# Fitting a nanobody to an acidic site on a DUF4825 protein

The chemical problem at this site was its mixture of acidic side chains and hydrophobic patches, spread over helices and loops. A binder had to cover the greasy parts without burying carboxylates that had no partner. The target was a DUF4825 domain-containing protein from Filifactor alocis, possibly a single domain of it.

Target sequence: MKYLRQRIYCVSMILMALIYFAGCNRTEISELQEDDALTQYHTEYVGDSTKVIQITSKQSYPPGYSYDHIAIESKEEPYGLTVYLTVEGADDDSKKKLKENANVTFELIGNLESIKYIDARTAEEIASFTRES

Starting nanobody: QVQLQESGGGLVQPGGSLRLSCIASGRTDGILAMGWFRQVPGKERTFVSGIRWNLGSTYYVNSVKGRFTISRDRAKNTVYLQMNSLKPEDTAVYYCAARKFKSSGNYWGQGTQVTVSS

Computed backbone of the complex, before any changes:
Amino acid sequence: MKYLRQRIYCVSMILMALIYFAGCNRTEISELQEDDALTQYHTEYVGDSTKVIQITSKQSYPPGYSYDHIAIESKEEPYGLTVYLTVEGADDDSKKKLKENANVTFELIGNLESIKYIDARTAEEIASFTRES
Amino acid sequence: QVQLQESGGGLVQPGGSLRLSCIASGRTDGILAMGWFRQVPGKERTFVSGIRWNLGSTYYVNSVKGRFTISRDRAKNTVYLQMNSLKPEDTAVYYCAARKFKSSGNYWGQGTQVTVSS
């Protein structure tokens, strides 16, 4: 990735350690835009079922899980979302990685407060998260 | 379309504290993150601290870590910077910044002066 107006060769030698333009001082404020495929579905409202389905169905789930369908709990606050997954050989490490999927979902759905991941075949809870984890 | 208004700057002695506030108004839906930058005359604005709006994750430049605390109140569309153990090197104009989903840049406030001097 090119630096702004600064020529990389101008600061390249030891000055490459001066990645203070991007590295040491990089702010997370700007980095979410890199996933443009999902950011287009951002919504403030969990009841926007079309966008919520796109957000949840287009994510990559950890090994052993695949998307099945969702249910939205928007009758009263706090609003929740249930994501049903098909489970084929998932282990404890894969279950822990669902936190990353939950964080993407919380980022993209403004009024969502909780997410449950449920085994679509057994109806047993795999994991659950709240926004303030 | 987002308007940002900072407050809380001032003159303080070394070792003192200030609390900056920034309220966002106008089209405030879709805020991804808010934060603070600072600028000394003749130099570029530099990042100080940021907070992801929905997740609450916080970020700090190394020189302020442990001394500054960023927080937000989503209901009030307000971000705060608690600045403790202030040093003369912290003297700058502090700018509130906001980033929205799918935006190409930040929205900026007008800035508030912080001066740390005996």

All structures were computed, and the effect of each substitution was inferred from a model's assessment of the interface, not measured. Residues are numbered sequentially along each chain, without an antibody numbering scheme. Substitutions always refer to the binder, and each variant was made from the running best and compared with it.

## CDR2 and its partners in the other loops

The first variant was N54I/S104K. In CDR2, N54 hydrogen-bonded to the backbone of target E107 and, through its own backbone, to target R131, while S104 in CDR3 had no lasting contact. The pair was predicted to diminish binding, and the model could not place the variant reliably. Isoleucine cannot make a side-chain hydrogen bond, which may have mattered, but the added lysine could also have been responsible.

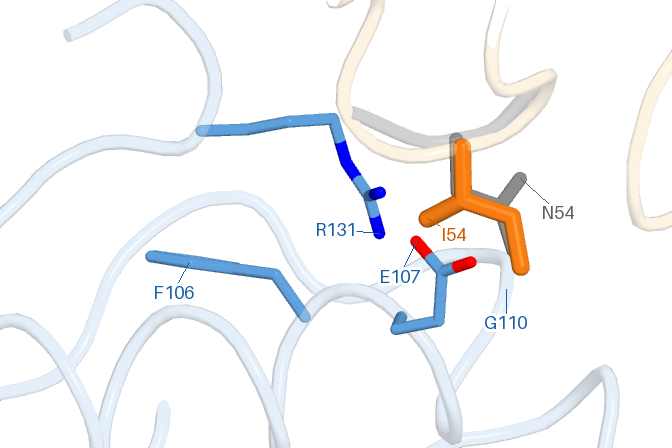
N54I overlaid on the earlier pose near target F106, E107, G110 and R131, with the old side chain gray, the new one orange and target residues blue. Throughout, dashed lines are the polar contacts of just the one model drawn; the text goes by what most predictions agree on, which may be fewer bonds.

A33S/R52N changed CDR1 residue A33, which grazed target I29, and CDR2 residue R52, which formed a salt bridge with target E107. It came out far behind in the prediction, with no dependable binding geometry. Asparagine has neither the charge nor the reach of arginine, so loss of the salt bridge was a plausible cause, though A33S was not tested separately.

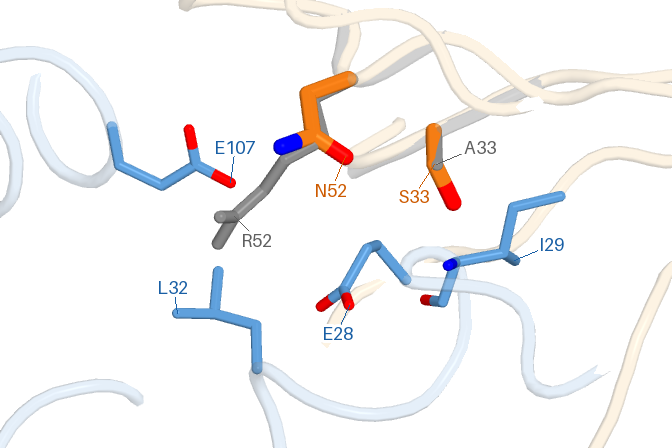
A33S/R52N overlaid on the earlier pose, with target E28, I29, L32 and E107.

N54D/S103N replaced the asparagine bonded to target E107 and R131, along with a CDR3 serine that brushed target Q33. Predicted binding was essentially unchanged, and the starting design remained the running best. The nanobody sat differently, however: D54 had no persistent contact, and N103 lightly touched target D36 and L38. The tie therefore did not show that aspartate could do the job of asparagine.

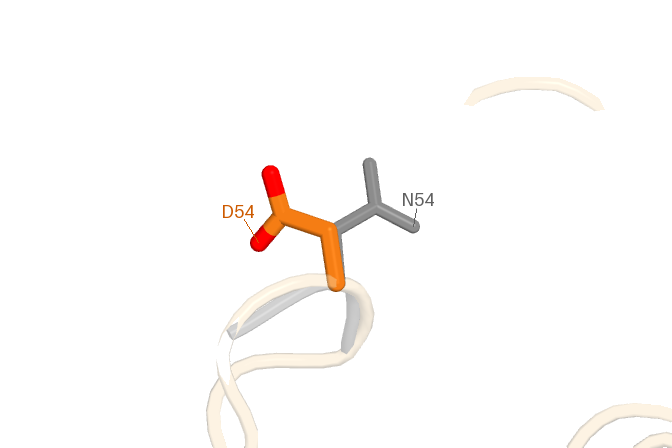
N54D with the old binder overlaid on the new pose, where no target residue is close enough to be drawn.

In L55I/K102N, the outgoing CDR2 leucine lay against target N103 and E107, and the CDR3 lysine against target Q40. This variant was expected to be a much stronger binder and became the running best. I55 now rested on target F106 and E107, while N102 hydrogen-bonded to target T39, including its backbone. A better-fitting branched side chain and a short, well-placed amide could each have contributed.

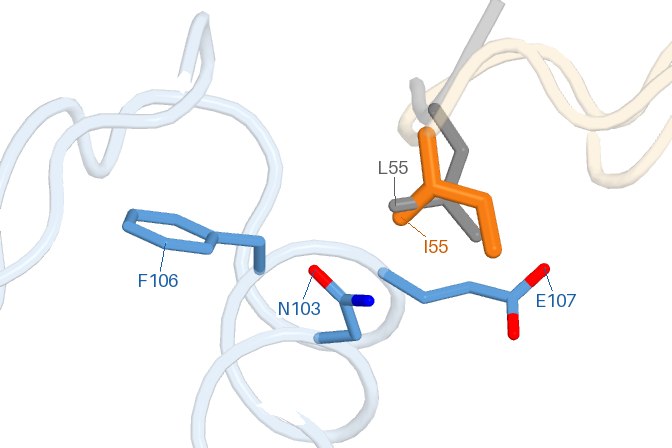
L55I beside target N103, F106 and E107.

I55N/R99L altered that isoleucine, on target F106 and E107, together with R99 of CDR3, which leaned on target S30. By the model, it was far less likely to bind, and no trustworthy complex emerged. One substitution put a polar group beside an aromatic ring and the other removed a positive charge facing an acidic site, so either could have been costly.

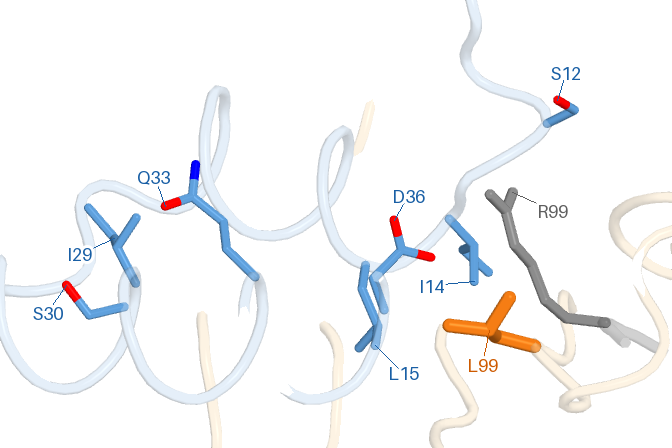
R99L with nearby target residues, including I29, S30, Q33 and D36.

N102L/S103F put hydrophobic side chains in place of N102, the hydrogen-bonding partner of target T39, and S103, which had no regular contact. The prediction put it well behind, without a settled placement. Leucine could not reproduce the amide's hydrogen bonds, and phenylalanine may have added bulk that the loop could not accommodate.

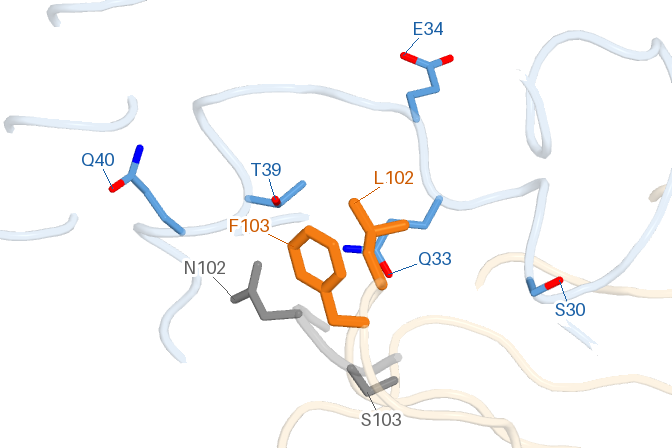
N102L/S103F overlaid on the earlier pose, with target S30, Q33, E34, T39 and Q40.

## The surface around target L32 and the flanking loops

G50R introduced a long side chain at a CDR2 position that had only skimmed target L32. It was predicted to boost binding and was carried forward. R50 lay against target L32, and the nanobody shifted so that its A33 and framework F37 also met that leucine, while binder L32 reached target E34. Binder F37 left target I29, binder F47 left target T27, and R52 lost a hydrogen bond to the backbone of target L32. The arginine probably filled space left by glycine, although the rearrangement may have mattered as much.

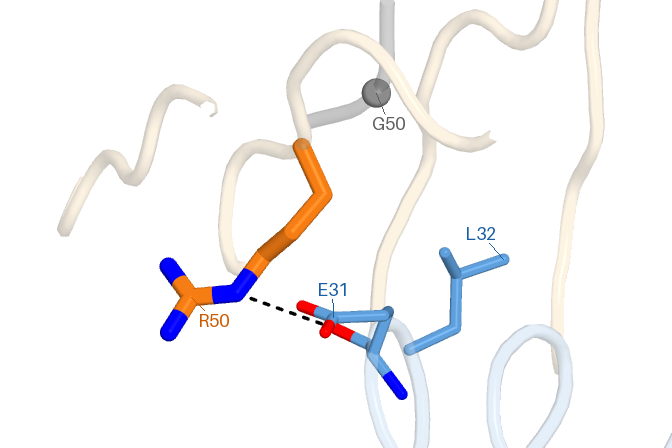
G50R next to target E31 and L32.

I55W/N102Q enlarged both the isoleucine on target F106 and E107 and the asparagine bonded to the backbone of target T39. The model rated it much less likely to bind and found no convincing orientation. Tryptophan may have been too large, or the extra methylene of glutamine may have carried the amide past its partner.

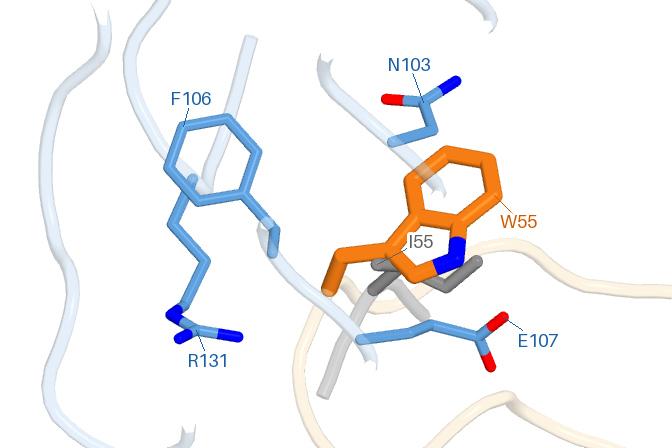
I55W among target N103, F106, E107 and R131.

L32I/R52K made two conservative substitutions. Binder L32, in CDR1, contacted target Q33 and E34, and R52 formed salt bridges with target E34 and E107. A much weaker binder was expected, and its position on the target was uncertain. Lysine keeps the charge but lacks the broad guanidinium group that can span neighboring acids, while isoleucine branches closer to the backbone than leucine. Either difference might have spoiled the fit.

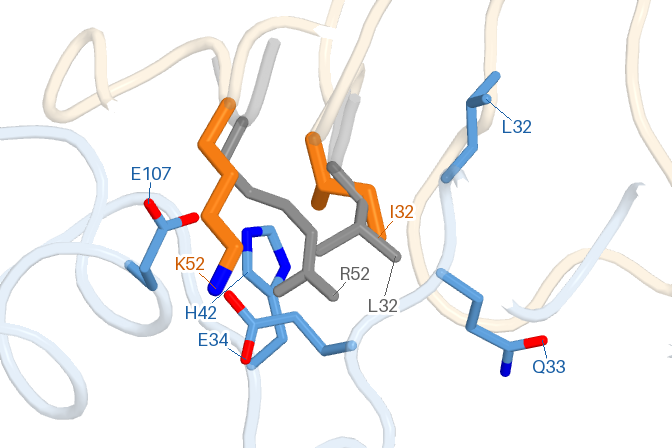
L32I/R52K with target L32, Q33, E34, H42 and E107.

R99Y/F101L changed CDR3, where R99 lay along target L32 and Q33 and F101 nestled among target T39, H42, E107 and L108. This pair fell far behind in the prediction and gave no reliable pose. It removed a positive charge and an aromatic ring that had covered a broad patch, and their effects could not be separated.

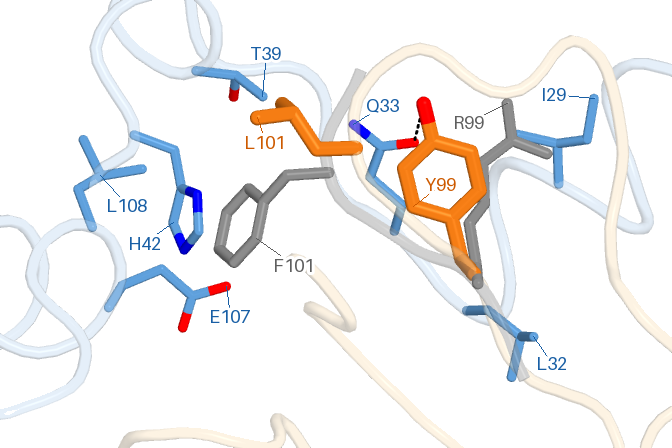
R99Y/F101L with target I29, L32, Q33, T39, H42, E107 and L108.

L32I/I55L swapped isomers at binder L32, beside target Q33 and E34, and at I55, beside target F106 and E107. The swap was predicted to diminish binding sharply, and the model could not settle on a complex. Since leucine at 55 had been compatible with docking in the starting design, suspicion fell on L32I, but that substitution was never tested alone.

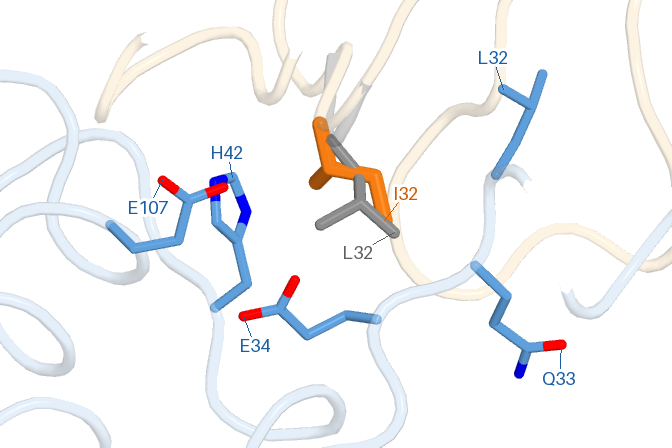
L32I near target L32, Q33, E34, H42 and E107.

G30L added a side chain to the CDR1 glycine whose backbone hydrogen-bonded to target E44. This alone made the nanobody far less likely to bind, by the model, and left it without a credible placement. Leucine could in principle make the same backbone bond, so the likely trouble was crowding, or a loop conformation that favored glycine.

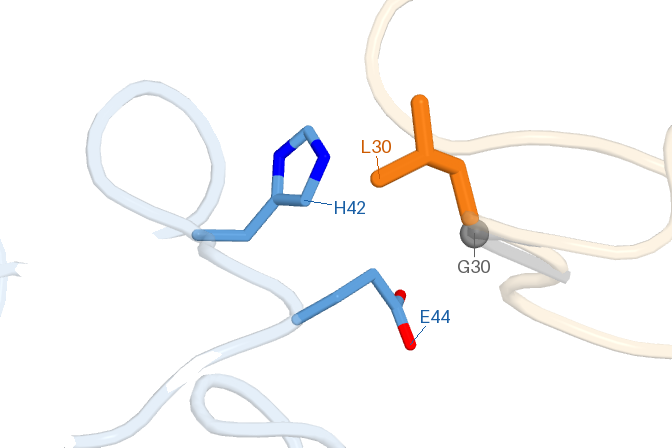
G30L beside target H42 and E44.

## Along CDR3

G105S/N106V replaced G105, which had no consistent contact, and N106, which sat at the fringe of target E28 and L32. The variant came out ahead in the prediction and became the running best. V106 pressed against target L32, whereas S105 still made no lasting contact. R50 gained hydrogen bonds to target Q33 and the backbone of target L32, and R52 also bonded to Q33. Both R52 and binder L32 let go of target E34. Valine plausibly suited the target leucine better than an amide did, though serine may have helped by restraining the loop.

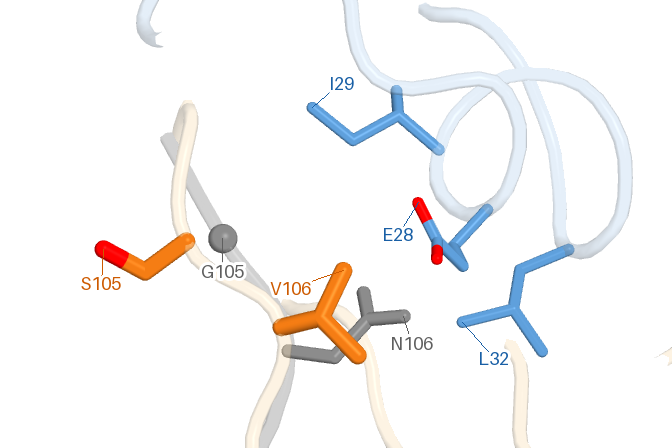
G105S/N106V with target E28, I29 and L32.

F101D put a carboxylate in place of the ring lying among target T39, H42, E107 and L108. It was expected to be a far weaker binder, and no well-defined complex was found. Aspartate probably both uncovered the hydrophobic patch and repelled target E107.

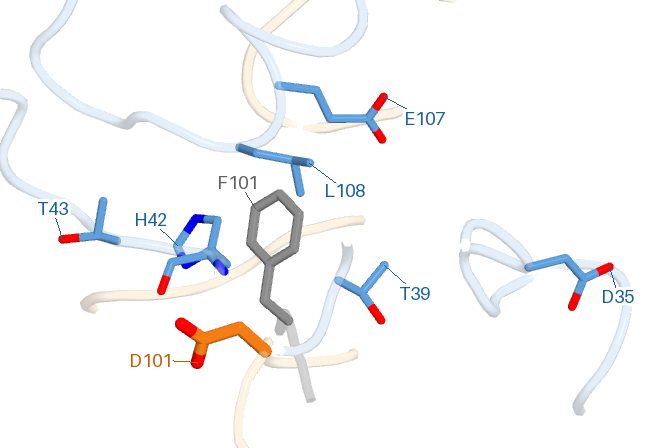
F101D with target D35, T39, H42, T43, E107 and L108.

N102M removed the amide that now hydrogen-bonded to the backbone of target T39 and Q40. The substitution was predicted to diminish binding and was not kept. M102 merely rested against Q40, and the nanobody moved. Binder F47 met target E28, but R50 and R52 lost their hydrogen bonds to target Q33, and R50 its bond to the backbone of target L32. This suggested that N102 helped hold the wider interface in register, consistent with the earlier paired variants carrying leucine or glutamine there.

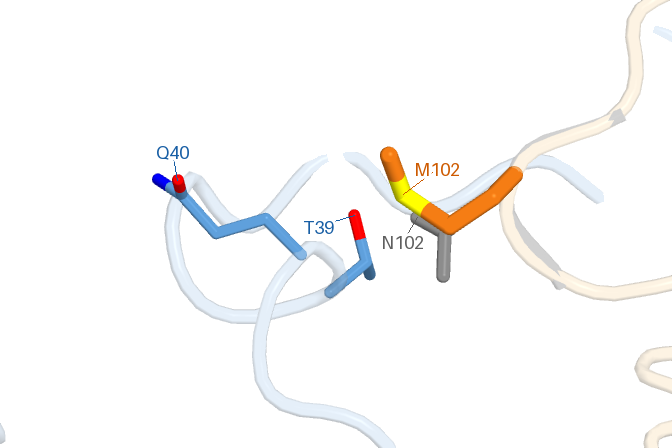
N102M with the old binder overlaid on the new pose, beside target T39 and Q40.

## What the target wants from a binder

The best design overall carried G50R/L55I/K102N/G105S/N106V. It came out far ahead of the start in the prediction, with a confidently modelled interface.

Final nanobody: QVQLQESGGGLVQPGGSLRLSCIASGRTDGILAMGWFRQVPGKERTFVSRIRWNIGSTYYVNSVKGRFTISRDRAKNTVYLQMNSLKPEDTAVYYCAARKFNSSSVYWGQGTQVTVSS

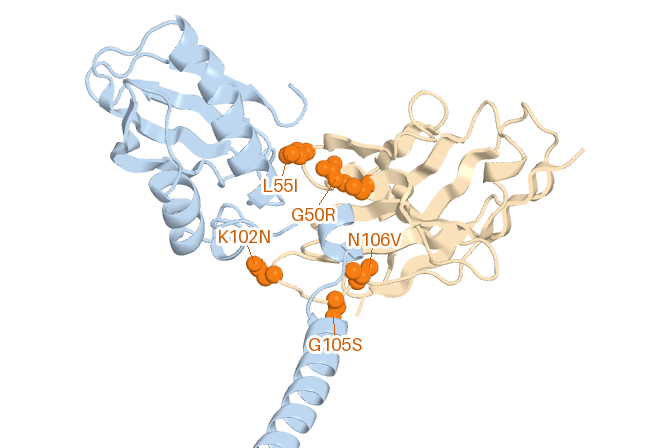
The whole final complex, with the target pale blue, the binder pale orange and the side chains that differ from the start as orange spheres.

The predictions favored enclosing target L32 with binder A33, F37, A97, V106 and the arginines at 50 and 99. They also favored charged, hydrogen-bonding side chains around that patch: R50 and R52 at target Q33, with salt bridges from R52 to target E107 and from R99 to target D35.

Single substitutions gave the clearest evidence. They supported arginine at binder position 50, glycine at 30 near target E44, phenylalanine at 101 against target H42 and L108, and asparagine at 102 for the backbone of target T39 and Q40. Support for binder L32, R52, N54, I55, R99, S105 and V106 came only from paired substitutions and was less certain.

By the model, the things to avoid were bulk at 30, an acid at 101 and a hydrophobic replacement for the amide at 102. Even conservative swaps at 32, 52 and 55 called for caution, because the pairs that contained L32I lost heavily in predicted binding.